Client: The target is a type II toxin-antitoxin system YafQ family toxin from Bacteroidales.

Target sequence: MKTLKITTQFKKDLKRYKNRTKVIEKLEFILGLLQNELPIPEENKPHPLTGNYRGHMECHVENDTLLIWWDKESDIIKLVRFGTHSELF

Starting minibinder: GKEEIIEFLKSPEGQNIFLFIFIIASDEKDAEKLIKETLKKFLERVGKVNKELIRKLAWEIGEEVLEKDVTVKFGEERIKELEEILKANQ

Predicted starting complex, target first:
Amino acid sequence: MKTLKITTQFKKDLKRYKNRTKVIEKLEFILGLLQNELPIPEENKPHPLTGNYRGHMECHVENDTLLIWWDKESDIIKLVRFGTHSELF
Amino acid sequence: GKEEIIEFLKSPEGQNIFLFIFIIASDEKDAEKLIKETLKKFLERVGKVNKELIRKLAWEIGEEVLEKDVTVKFGEERIKELEEILKANQ
């Protein structure tokens, strides 16, 4: 089981989706998978990023929202960003 | 009732919701307070699990984003703590 590290920026990202129940439910599910070291479904298209987020992982959560995380620290998953492509890039 | 809430806390869905509550809190201390207040209000109002009410109460109680990073791990020890809170609120 991994420890989740949550940044102030990630919390701000989440506040924009406070009332988007379907999005939040799907995110809860994916974060549970990450904490328990279970595979993210292929339909969520988990993949590594390049460029500014080189080494970070990304997946699609719901609609056009993306989750970006860093899993290269021992026993830690850092939750970096959550939002649409235009909000994050 | 109370037994239904405890069963929900042990389920994967319940664990994910309470993990999410830790995410919106500023740190573990604030998350524990948020969970206790959320469960207290939930027990006062309804006898069965309502996921949307739990989330809404959590957001209402934790209205401000604090300016610090937090780390969270949610598992069996946290579930036992929540069970004790529910038992104490009989």

Consultant: Every structure and binding outcome here is a prediction, with no measurement behind it.

Client: What happens to binding when the binder carries K73E?

Consultant: Predicted binding deteriorates. The mutation reverses the charge of a loop residue, but neither the start nor the mutant docks reliably, so contacts cannot explain the loss. The start remains the working design.

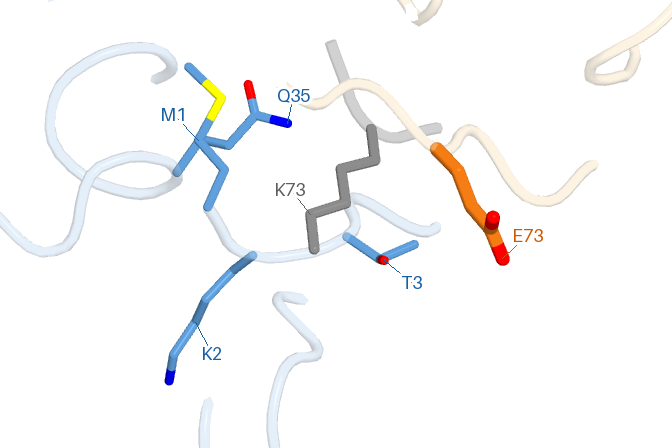
K73E with target Met1, Lys2, Thr3 and Gln35, showing the old side chain in gray, the new in orange and target residues in blue. Each close-up shows one of several predicted models, with close polar atoms joined by dashes; the text counts only contacts that most of the models share.

Client: Does R55Y tighten or loosen the complex?

Consultant: It loosens the modelled complex, so Arg55 stays. An aromatic ring replaces a positive side chain in binder helix 4, again with no trustworthy placement before or after.

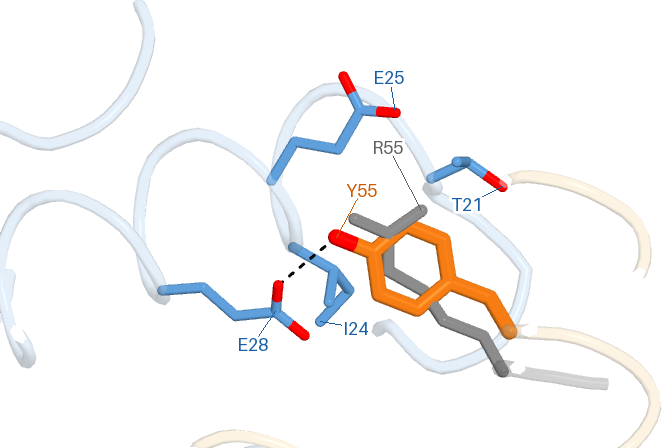
R55Y with target Thr21, Ile24, Glu25 and Glu28.

Client: A colleague guesses that V65N binds more poorly than the working design. What is your view?

Consultant: It is predicted to bind far more strongly. With asparagine replacing valine in this loop, the binder settles into a defined position, and Asn65 hydrogen-bonds through its backbone to target Lys11. Asparagine tolerates backbone shapes that valine resists, which may let the loop turn toward the lysine. This mutant becomes the working design.

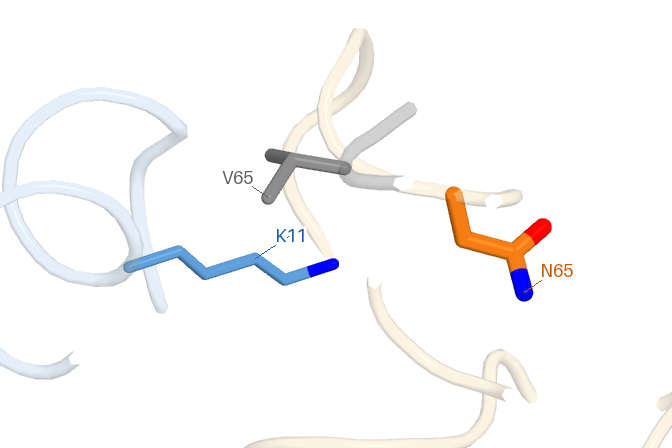
V65N with target Lys11, the old binder laid onto the new pose.

Client: Does I17N improve recognition of the target?

Consultant: No, predicted recognition worsens sharply, so it is set aside. Ile17 in binder helix 2 only grazes target Glu28, yet the mutant has no reliable docking. So small a contact hardly explains that; perhaps the helix needs a hydrophobic residue here.

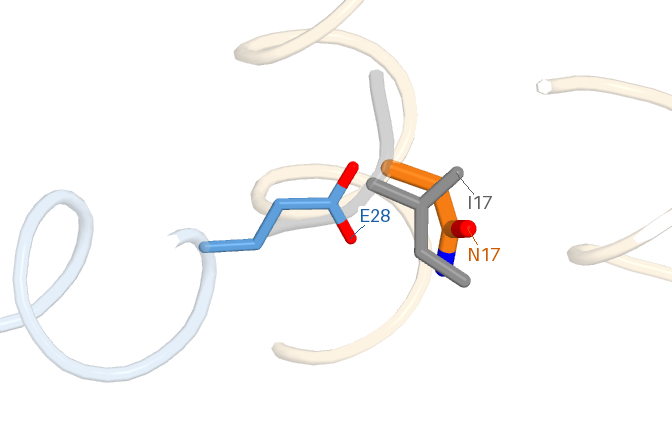
I17N with target Glu28.

Client: Would you call R55N affinity-enhancing, affinity-reducing or neutral?

Consultant: Strongly affinity-reducing, in the model. Binder Arg55 forms a salt bridge with target Glu28 in the working design. Short, neutral asparagine cannot replace that pairing, which may be why the complex becomes uncertain. Arg55 stays.

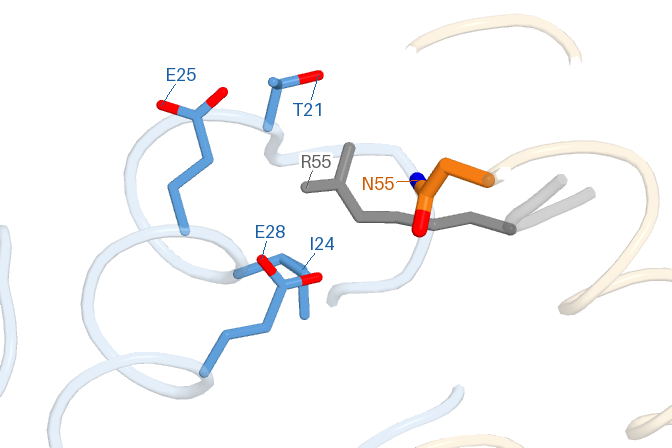
R55N laid onto the earlier design's pose, with target Thr21, Ile24, Glu25 and Glu28.

Client: If I drop K73N from the panel, do I miss a better binder?

Consultant: No, drop it; predicted binding declines steeply. Binder Lys73 rests against target Met1, while the mutant finds no convincing position. Since glutamate also fares worse, lysine's long aliphatic stem, its positive charge or both may matter.

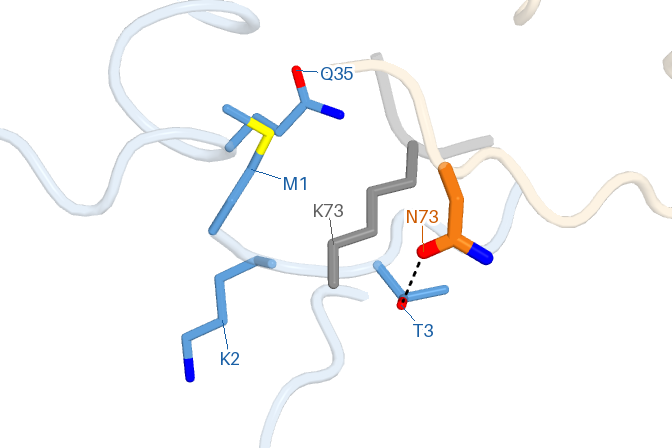
K73N with target Met1, Lys2, Thr3 and Gln35.

Client: What does I23D do to binding?

Consultant: Binding is expected to deteriorate greatly. Ile23 in binder helix 2 packs against target Ile6, and the mutant cannot be placed with confidence. Burying a charge against that hydrophobic surface is probably costly, so Ile23 stays.

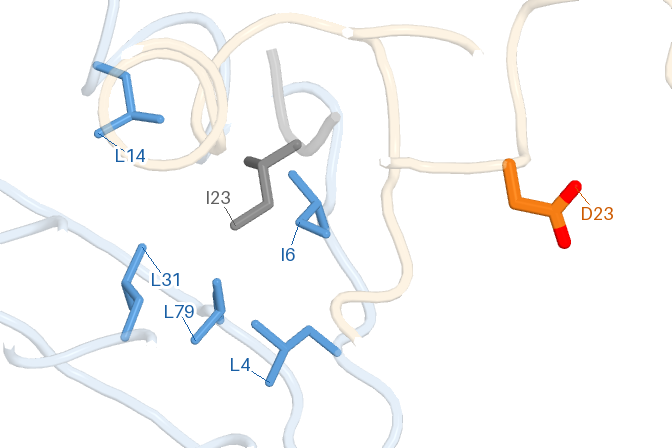
I23D laid onto the earlier design's pose, with target Leu4, Ile6, Leu14, Leu31 and Leu79.

Client: Is the complex tighter or looser with I17L?

Consultant: The modelled complex is tighter. Leucine, like isoleucine, only brushes target Glu28, but elsewhere binder Ser26 now packs against target Lys11, and binder Lys51 gains a salt bridge with target Glu25. Leucine is still hydrophobic and suits helices better, so it may help seat helix 2. I17L joins the working design.

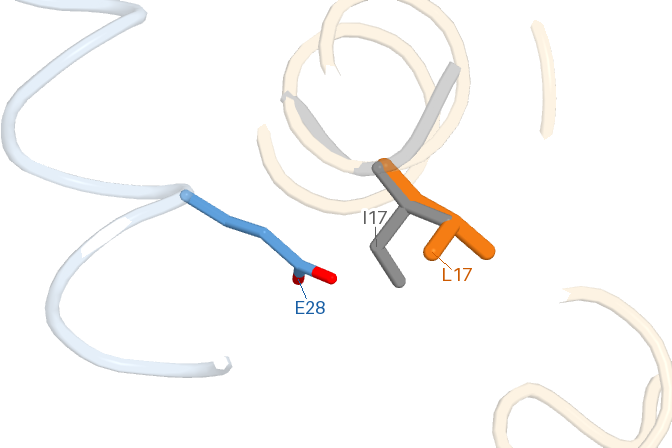
I17L with target Glu28.

Client: Does my colleague's guess of poorer binding hold for S26Q?

Consultant: Yes, predicted binding is weaker. Ser26, in a binder loop, both hydrogen-bonds to and packs against target Lys11, whereas glutamine makes only glancing contact. The longer side chain probably fits this close approach less well. Ser26 stays.

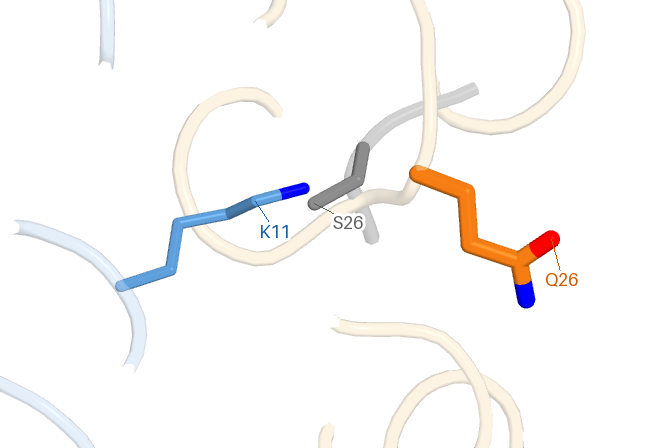
S26Q with target Lys11.

Client: Does V70P confer improved recognition?

Consultant: Yes, predicted recognition improves. Both residues at this loop position pack against target Ile6 and share a backbone-to-backbone hydrogen bond with it. The gains lie elsewhere: binder Phe20 meets target Leu31, the backbone of binder Leu66 hydrogen-bonds to target Lys11, and binder Asp69 hydrogen-bonds to target Thr8. Proline may stiffen the loop in a suitable shape. V70P is carried forward.

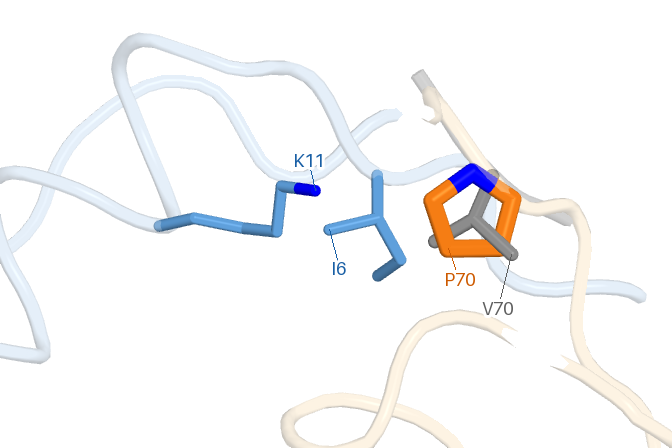
V70P with target Ile6 and Lys11.

Client: How would you categorise L19F?

Consultant: As strongly reducing predicted affinity. Leu19 in binder helix 2 nestles against target Leu4, Leu31 and Gln35, and phenylalanine leaves no dependable docking. Both are hydrophobic, so the ring's size or shape is the likely problem. Leu19 stays.

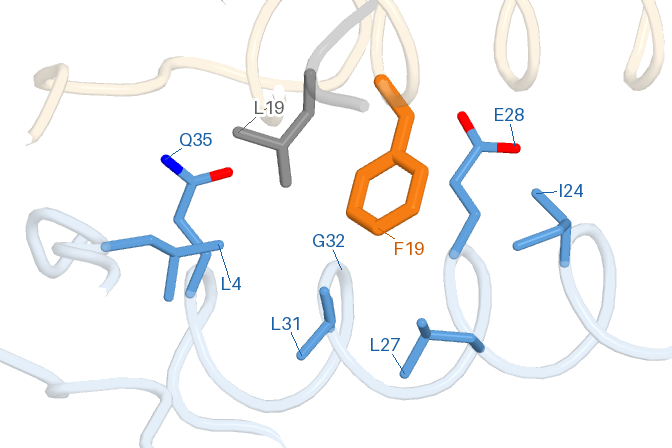
L19F with target residues including Leu4, Leu31 and Gln35.

Client: Would leaving out L17I mean missing a better binder?

Consultant: No, computed binding declines. Restoring isoleucine keeps the faint contact with target Glu28, but binder Lys51 and Arg55 both lose their salt bridges to target Glu25. That supports an indirect role for Leu17, which remains.

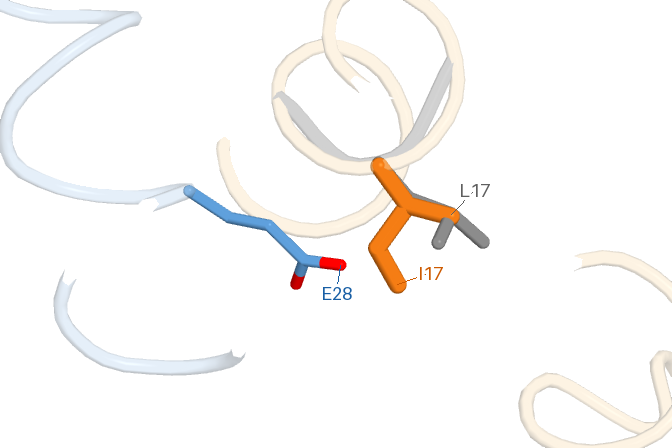
L17I with target Glu28.

Client: What happens when the current working design carries R55N?

Consultant: Predicted binding deteriorates severely. Binder Arg55 now lies against target Ile24 and forms salt bridges with both Glu25 and Glu28, while the mutant has no settled position. With tyrosine also unfavorable, the site seems to want reach and positive charge together. Arg55 stays.

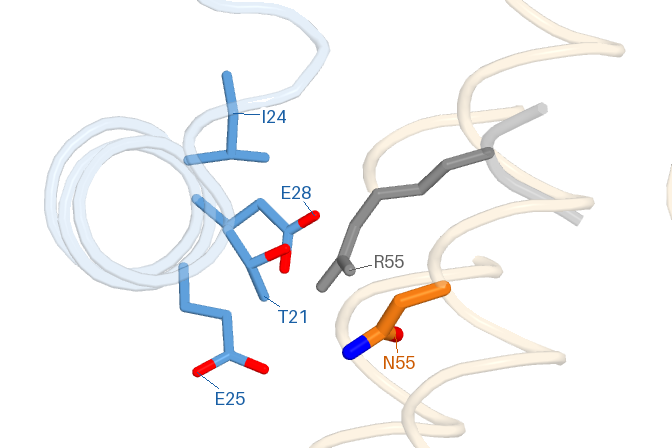
R55N laid onto the earlier design's pose, with target Thr21, Ile24, Glu25 and Glu28.

Client: Does I24L in the binder tighten or loosen the complex?

Consultant: It greatly loosens the modelled complex and is not kept. Ile24 in binder helix 2 only skims target Leu14, yet with leucine the docking becomes unreliable. The contacts do not explain this; isoleucine's shape may matter within the binder's own fold.

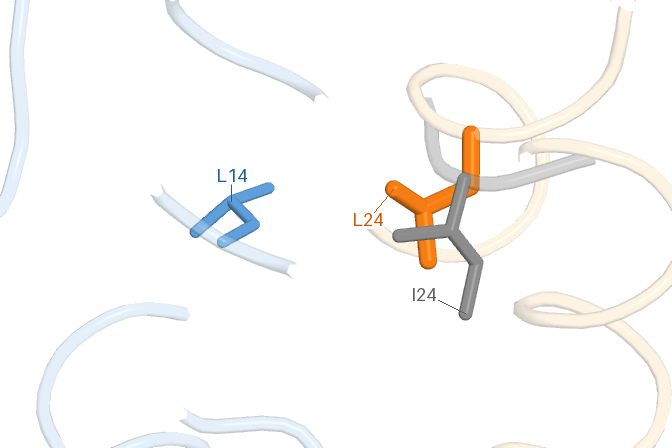
Binder I24L with target Leu14.

Client: And K68Y: does it bind more poorly, as my colleague supposes, or not?

Consultant: Far more poorly, by prediction. Tyrosine keeps this loop position's backbone hydrogen bond to target Lys11, but binder Leu66 loses its own, and binder Phe20 loses contact with target Leu31. The ring, or the missing charge, may shift the loop. Lys68 stays.

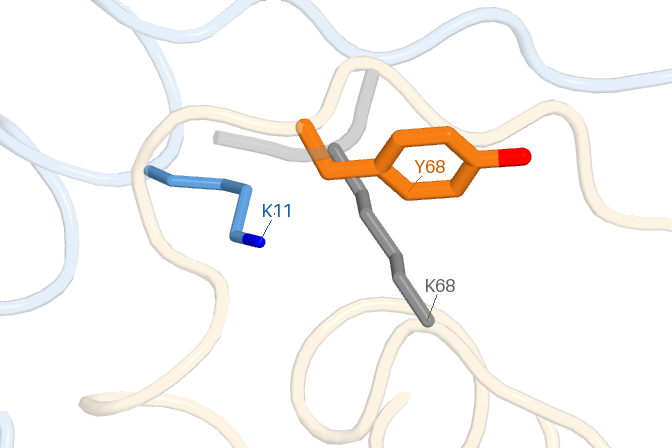
K68Y with target Lys11.

Client: Is the target better recognised with F74L?

Consultant: No, predicted recognition is much worse. Phe74, in a binder loop, hydrogen-bonds through its backbone to target Gln35, and the mutant has no credible placement. Leucine could make the same bond, so the ring may be what holds the loop in position. Phe74 stays.

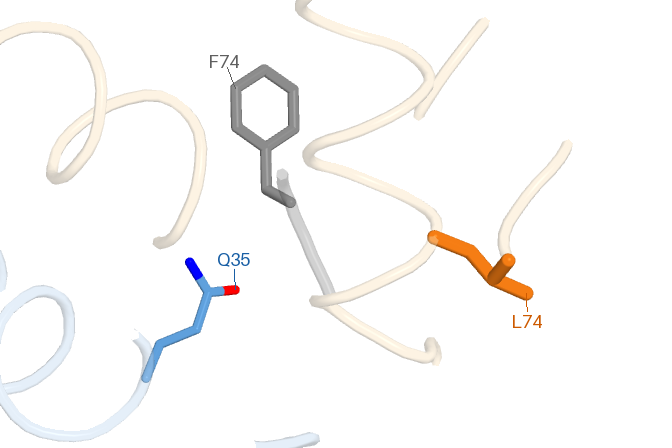
F74L laid onto the earlier design's pose, with target Gln35.

Client: Which design comes out best overall?

Consultant: I17L+V65N+V70P, which has a confidently modelled interface and is predicted to bind far better than the start.

Its sequence: GKEEIIEFLKSPEGQNLFLFIFIIASDEKDAEKLIKETLKKFLERVGKVNKELIRKLAWEIGEENLEKDPTVKFGEERIKELEEILKANQ

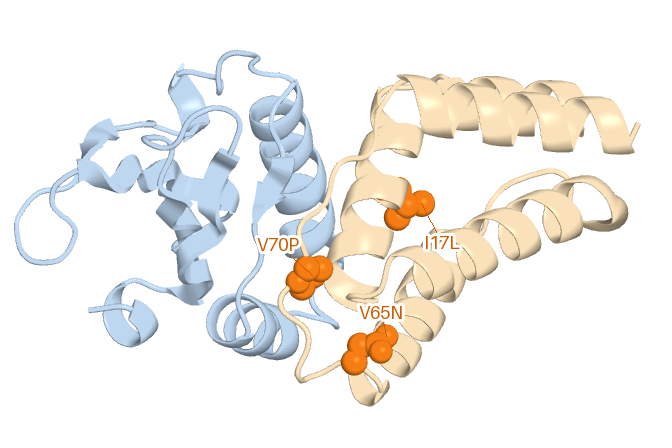
The final complex, with the target pale blue, the binder pale orange and the side chains changed by I17L+V65N+V70P as orange spheres.

Client: What does this target want from a binder?

Consultant: The predictions favor three features. The first is a closely fitted hydrophobic face on binder helix 2: Leu19 against target Leu4, Leu31 and Gln35; Phe20 against target Leu14, Ile24, Glu28 and Leu31; and Ile23 against target Ile6. Binder Leu17 and Ile24 seem to support it indirectly.

The second is complementary charge on binder helix 4. Long, positive Lys51 and Arg55 meet the target's acidic patch at Glu25 and Glu28. Binder Glu63 pairs with target Lys15, and binder Trp59 covers target Leu14, Lys15 and Lys18, though no mutant tests those two binder positions.

The third is a loop that presents its backbone. Binder Asn65, Leu66 and Lys68 hydrogen-bond this way to target Lys11, while binder Pro70 and Val72 pair with the backbone of target Ile6 and Leu4. Asparagine at 65 and proline at 70 appear to shape that loop, and Lys68, Lys73 and Phe74 are worth keeping. In another binder loop, small, polar Ser26 also engages target Lys11.

The predictions argue against aspartate or asparagine at the hydrophobic positions where they are tried, extra bulk at binder positions 19, 26 and 68, and loss of the long positive side chains at 55 and 73. Even conservative swaps deserve caution, since leucine is favored over isoleucine at binder position 17 and strongly disfavored at 24.